# Mutations in a minibinder against a Curtobacterium DUF1508 protein

The target was a DUF1508 domain-containing protein from Curtobacterium, or possibly one domain of it.

Target sequence: MQAITWRHDSGAHWTARRDGIVVGTIDQGQGYELHSTDGTIRGSHNSLGNAQAQLDAWAAWTIGPDRS

Starting binder sequence: SLPQQRRRFARRIRRTLRALERAVRAGAPPSVVARLLQRLIRLLRRLRRVSRGRLRRRVRYTIPVVVRVARDPEAAKSISGVAQLTRQAIKGV

A model of the two together, with the target as the first chain:
């Protein structure tokens, strides 16, 4: 399973990458605004950790094949 | 049957998400938000038990996020994110 790597690009901007590909961003204004690059996930949070957790969960279910 | 059980749990999950969103809009006390989040966790665990494959995987990874938010004293601020994630996880059920 290829994990998300978070990078703090600037004071108010974070980027999530998976296998070198940007899959989401977080921008800080009054709160932390999460967006996936494909538009399927977005969320407002009062903590960076909660925003990251939302994207991490979505990414985890899209990384591996369904083996059922 | 398992498909009927999955559909029943998904409907209850969606109702619980709407109740959470209403509670946040109404400025409900943190105890009300926490109680609704515990109900959501219970329903997600039940859905996981009757799910297979991709659905089971999506629910498996959703539960820890909801648990994390349920522990947060500012849980209300993350309800929109929890609701979107959960709806995406159960999409198609």
């Amino acid at each position: 399973m290829q994990a998300i790597t978070w990078r703090h690009d600037s004071g108010a901007h974070w980027t999530a990458r998976r296998d070198g590909i940007v899959v989401g961003t977080i921008d800080q204004g009054q709160g932390y605004e999460l967006h996936s690059t494909d538009g399927t996930i977005r969320g407002s949070h009062n903590s960076l950790g909660n925003a990251q957790a939302q994207l991490d969960a979505w990414a985890a279910w899209t990384i591996g094949p369904d083996r059922s | 049957s398992l498909p009927q059980q999955r559909r029943r749990f998904a409907r209850r999950i969606r109702r619980t998400l709407r109740a959470l969103e209403r509670a946040v809009r109404a400025g409900a006390p943190p105890s009300v938000v926490a109680r609704l989040l515990q109900r959501l966790i219970r329903l997600l665990r039940r859905l996981r038990r009757v799910s297979r494959g991709r659905l089971r995987r999506r629910v498996r990874y959703t539960i820890p996020v909801v648990v994390r938010v349920a522990r947060d004293p500012e849980a209300a601020k993350s309800i929109s994110g929890v609701a979107q994630l959960t709806r995406q996880a159960i999409k198609g059920v």

All structures and binding outcomes described here were predicted by computation, and none was measured experimentally.

## T62M

The binder mutation T62M was predicted to bind much more weakly than the starting design, which served as the first template. Threonine had only grazed target W61, and the methionine mutant could not be placed reliably. The longer side chain may have crowded this spot on binder helix 3.

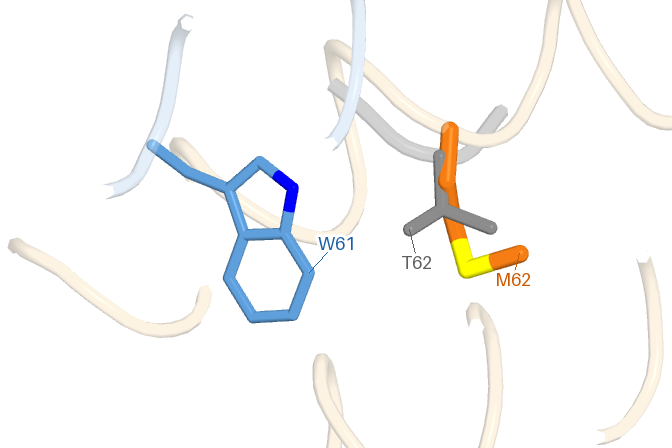
T62M beside target W61, with the old side chain in gray, the new one in orange and target residues in blue. The close-ups each come from a single predicted structure, whose polar contacts are dashed; the discussion ignores those that don't recur across predictions.

## Y61F

Y61F left predicted binding essentially unchanged and was not kept. Both rings lay against target A57 and A60 from helix 3, suggesting that this small nonpolar patch had little use for the tyrosine hydroxyl.

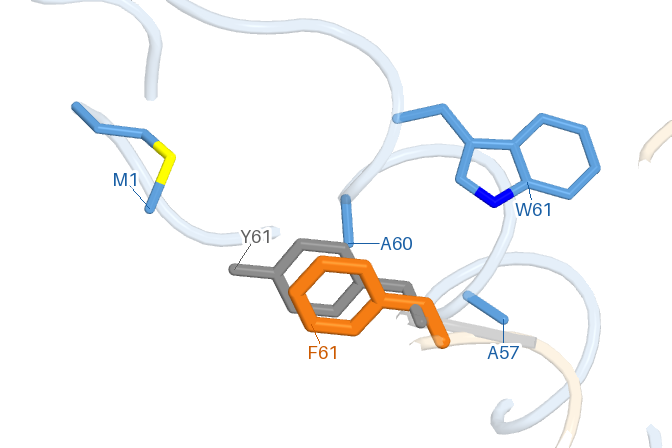
Y61F with target M1, A57, A60 and W61.

## R58D+V69Y

R58D+V69Y was a far poorer predicted binder. In helix 3, R58 had rested on target W61, while V69 scarcely reached target N50. No dependable binding mode emerged. Either a short acid beside the tryptophan or a bulky ring at 69 could have been responsible.

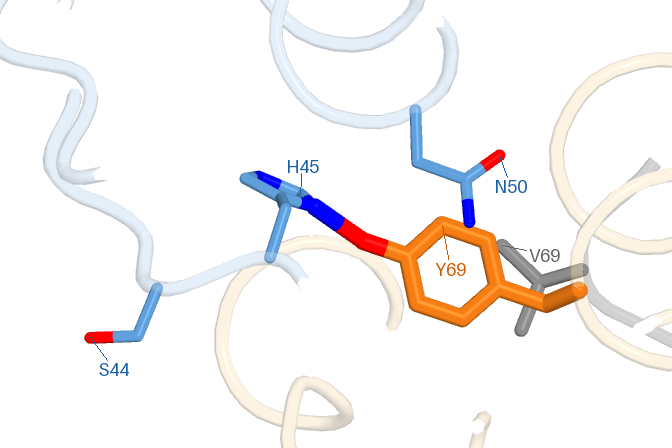
V69Y with target S44, H45 and N50.

## R68K

With R68K in helix 3, the binder was predicted to bind more weakly. Lysine kept the hydrogen bond to target N50 but lost the packing against target G49, and a new contact between binder Q88 and target W61 did not compensate. Arginine's flat guanidinium group may cover the exposed glycine surface better.

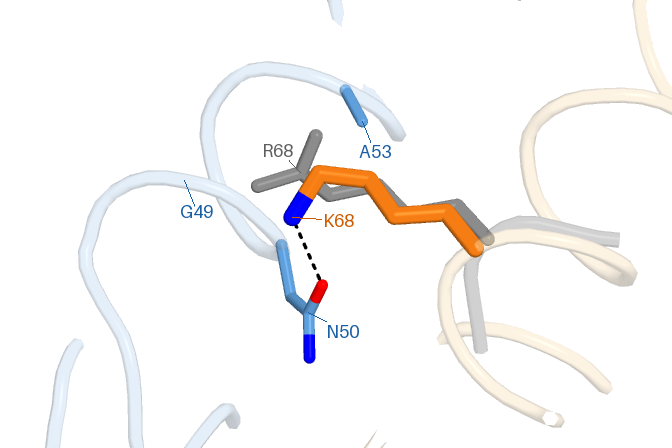
R68K with target G49, N50 and A53.

## R68L+K77S

R68L+K77S also gave a poorer predicted binder. Leucine lost the hydrogen bond to target N50 and only brushed target G49, N50 and A53. In helix 4, serine preserved the packing on target N46 and added a hydrogen bond to its backbone, but the pair was unfavorable overall.

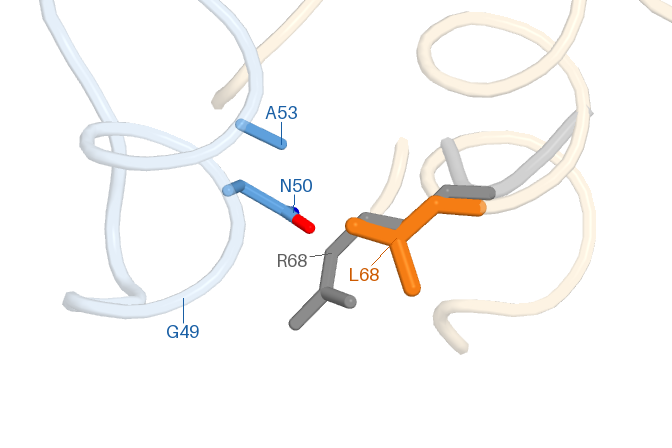
R68L with target G49, N50 and A53.

## Y61F+Q88E

Y61F+Q88E was predicted to bind more tightly and became the template. F61 reached target W61 as well as A57 and A60. In helix 4, Q88 had packed on target I41, whereas E88 also met target T40 and W61. Since Y61F alone had been neutral, the gain probably came from glutamate's broader contact, perhaps in cooperation with phenylalanine.

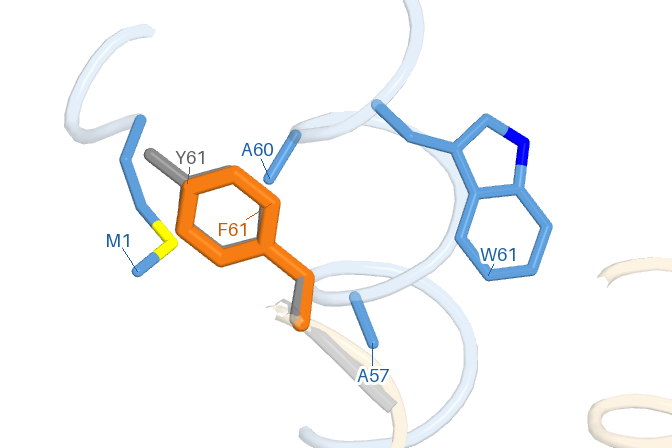
Y61F with target M1, A57, A60 and W61.

## F61H+A83V

Weaker binding was predicted for F61H+A83V. The smaller, more polar histidine stayed on target A57 and A60 but left W61. Hydrogen bonds from binder R57 to the target A60 backbone and from binder Q84 to target Q54 also disappeared. Position 83, in helix 4, made no lasting contact in either form, making histidine the likelier, though unproven, cause.

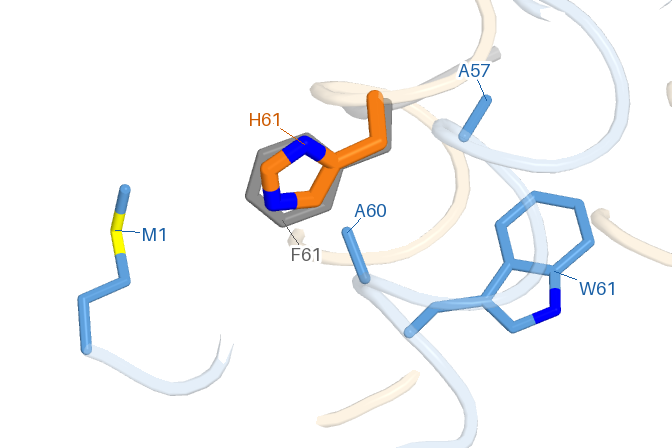
F61H with target M1, A57, A60 and W61.

## V69T

V69T was predicted to bind much more weakly. Although valine had hardly touched target N50, its replacement cost binder R68 its contacts with target G49 and N50, and binder E74 its hydrogen bond to target N46. The nonpolar valine may have held these neighbors in position.

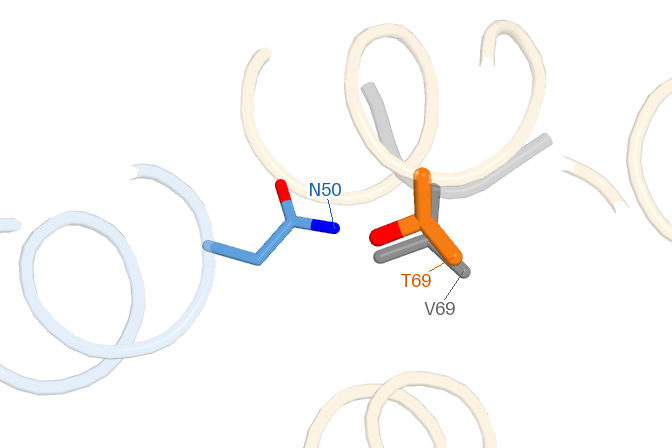
V69T with target N50.

## L85F+E88K

The helix 4 mutant L85F+E88K was a much poorer predicted binder. L85 had nestled against target Q54, W58 and W61, and E88 against target T40, I41 and W61. The mutant's placement was uncertain, so excess bulk at 85 could not be separated from charge reversal at 88.

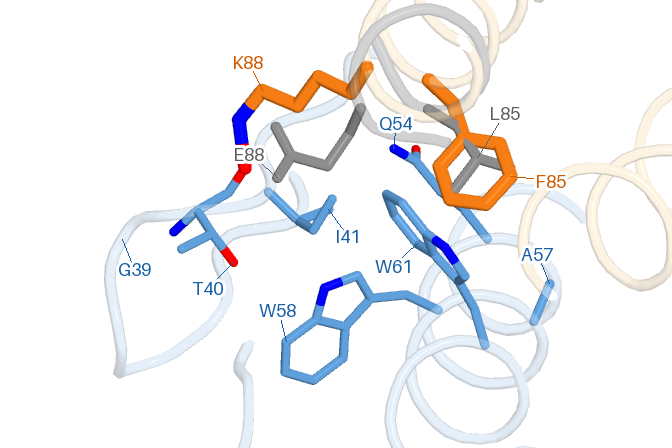
L85F+E88K with target T40, I41, Q54, W58 and W61.

## S78N

Tighter binding was predicted for S78N, which was carried forward. Serine, in helix 4, had hydrogen-bonded to target H45 and N50. Asparagine kept those bonds, packed on both residues and added bonds to target N46, including its backbone. Binder S80 also gained a bond to the target S44 backbone, although binder E88 left target T40. A longer side chain that both donates and accepts hydrogen bonds apparently suited this polar site.

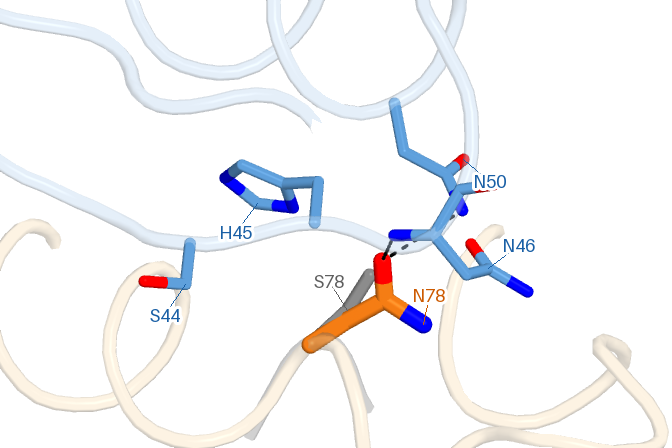
S78N with target S44, H45, N46 and N50.

## R57E+L85M

R57E+L85M was predicted to bind far more weakly. In helix 3, glutamate lost arginine's hydrogen bond to the target A60 backbone and most of its contact with target W61. Methionine lay on target Q54 and A57, giving up W58 and W61. Both mutations thus withdrew from the tryptophan surface, and either could have explained the decline.

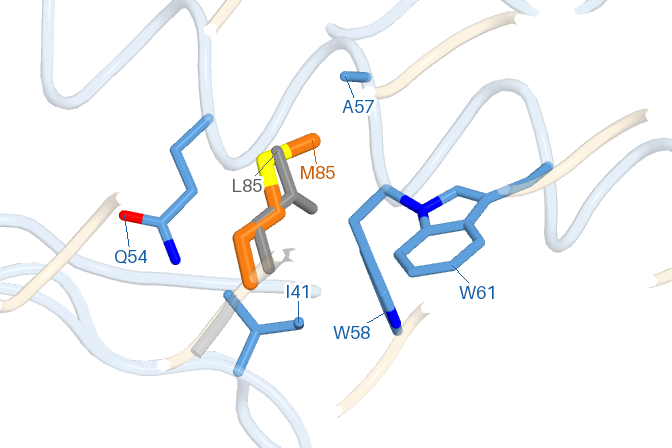
L85M with target I41, Q54, A57, W58 and W61.

## R68L

On its own, R68L made a much poorer predicted binder. Leucine packed against target N50 but could not hydrogen-bond to it. Together with the lysine mutant, this suggested that the site needed both arginine's polarity and its shape.

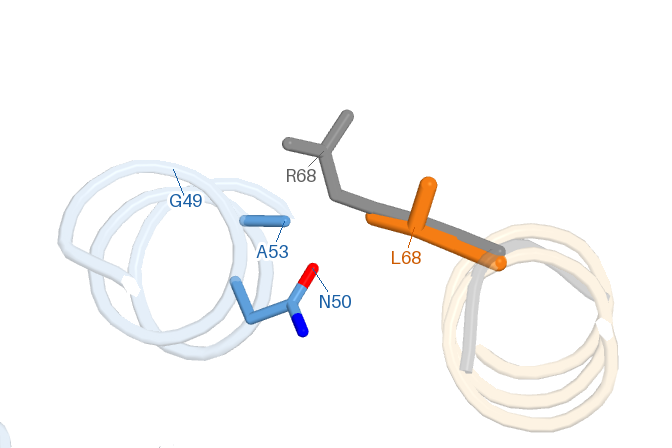
R68L with target G49, N50 and A53.

## V65N+E88R

V65N+E88R was predicted to bind much more weakly. V65, in helix 3, had covered target A53, and E88 had contacted target I41 and W61. No credible complex was obtained. A polar amide may have suited the alanine poorly, and a positive charge at 88 was again suspect, but neither was isolated.

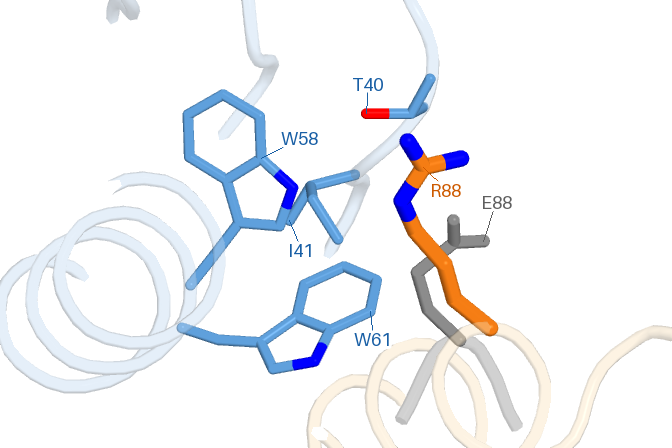
E88R with target T40, I41, W58 and W61.

## R54A+L85N

A far poorer predicted binder resulted from R54A+L85N. Alanine removed a marginal helix 3 contact with target D66. Asparagine retained target Q54 but lost W58 and W61, and binder Q84 stopped packing on target R42. Losing the hydrophobic cover over the tryptophans plausibly mattered most, although the mutations were tested only together.

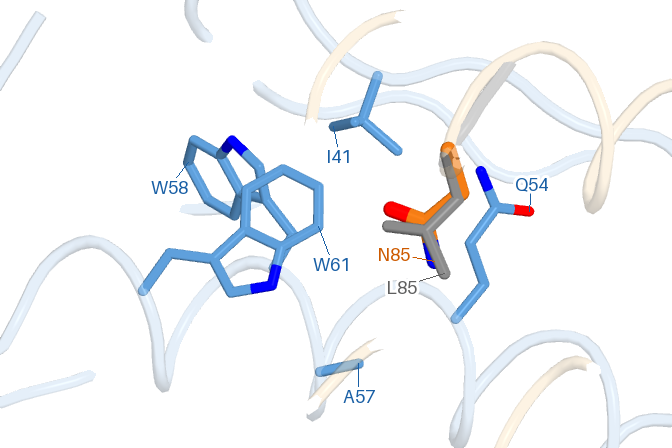
L85N with target I41, Q54, A57, W58 and W61.

## E74D

E74D made no appreciable difference to predicted binding and was not retained. Both acids, in the loop between helices 3 and 4, only skimmed target N46, so shortening the side chain apparently sacrificed little.

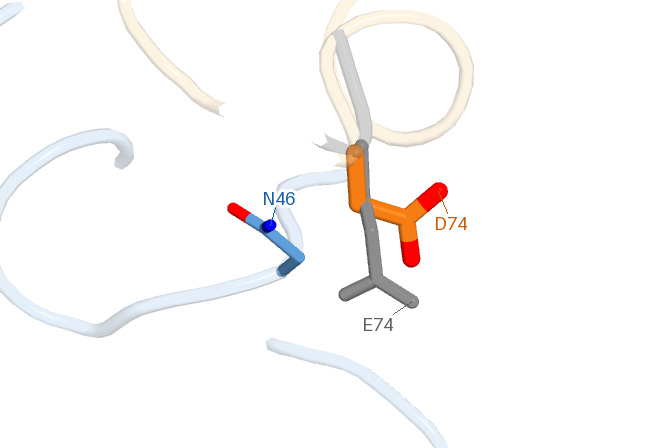
E74D with target N46.

## Q84N

Q84N was a better predicted binder and became the template. Like glutamine, asparagine hydrogen-bonded from helix 4 to target Q54 and the backbone of target T40 and R42, while packing on target I41 and R42. These unchanged contacts did not explain the gain, though the shorter amide may have had less flexibility to lose on binding.

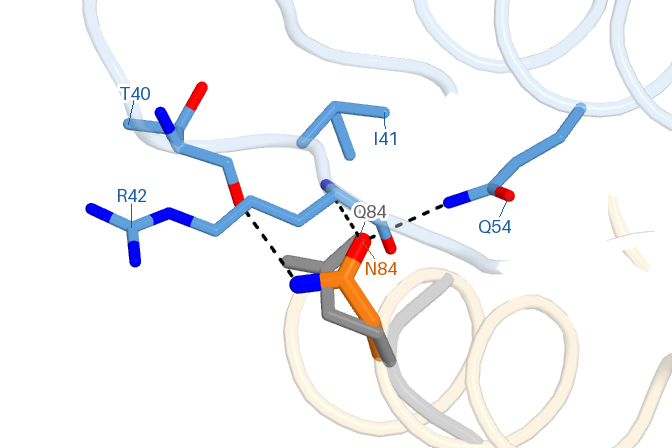
Q84N with target T40, I41, R42 and Q54.

## R68L+N78L

R68L+N78L was predicted to bind far more weakly and had no well-defined position on the target. Leucines could not supply the hydrogen bonds from binder R68 to target N50, or from binder N78 to target H45, N46 and N50. Because R68L had already been damaging alone, the effect of N78L remained unresolved.

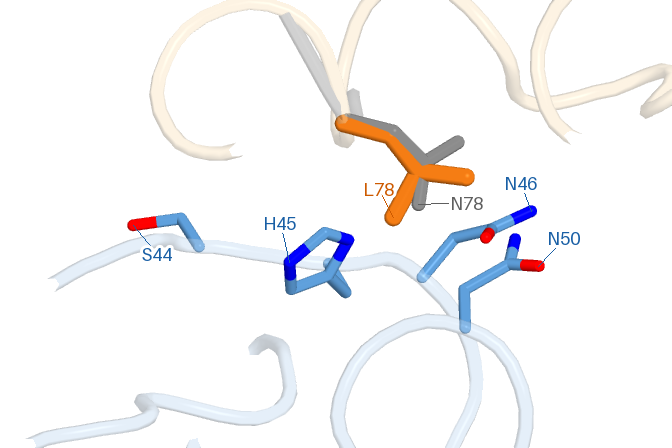
N78L, with the mutant overlaid on the template's pose, beside target S44, H45, N46 and N50.

## E74D with N84 present

Repeated on the template carrying N84, E74D was again predicted to bind about as well and was not kept. Here glutamate had hydrogen-bonded to target N46, which aspartate only grazed, suggesting that this bond contributed little.

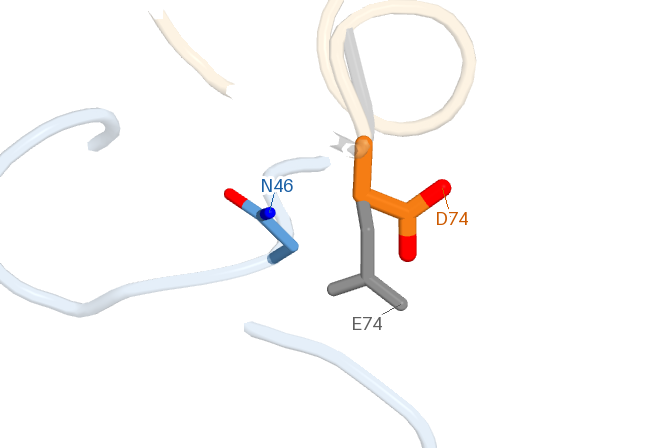
E74D beside target N46.

## Y61F+S78N+Q84N+Q88E

The best design carried Y61F+S78N+Q84N+Q88E. It was predicted to bind much more tightly than the starting design, with a confidently modelled interface.

Final binder sequence: SLPQQRRRFARRIRRTLRALERAVRAGAPPSVVARLLQRLIRLLRRLRRVSRGRLRRRVRFTIPVVVRVARDPEAAKNISGVANLTREAIKGV

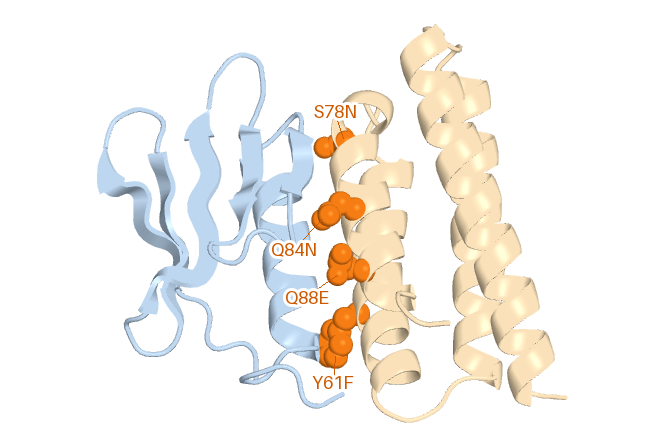
The whole final complex, with the target in pale blue, the binder in pale orange and side chains that differ from the start as orange spheres.

On the target's helical face, the predictions favored nonpolar cover: binder F61 over A57 and A60, binder V65 over A53, and binder L85 against Q54, W58 and W61. Binder R57 and R58 also rested on target W61, although their replacements, like those at 65 and 85, were tested only in pairs.

Around target H45, N46 and N50, the predictions favored hydrogen-bonding side chains, namely arginine at binder 68 and asparagine at 78, with valine at 69 as a likely support. Near target T40, I41 and R42, they favored asparagine at binder 84 and glutamate at 88. Binder position 74 accepted either acid.

The predictions argued against methionine at binder 62, lysine or leucine at 68 and threonine at 69. With less certainty, they also disfavored histidine at 61, replacing L85 and placing a positive charge at 88.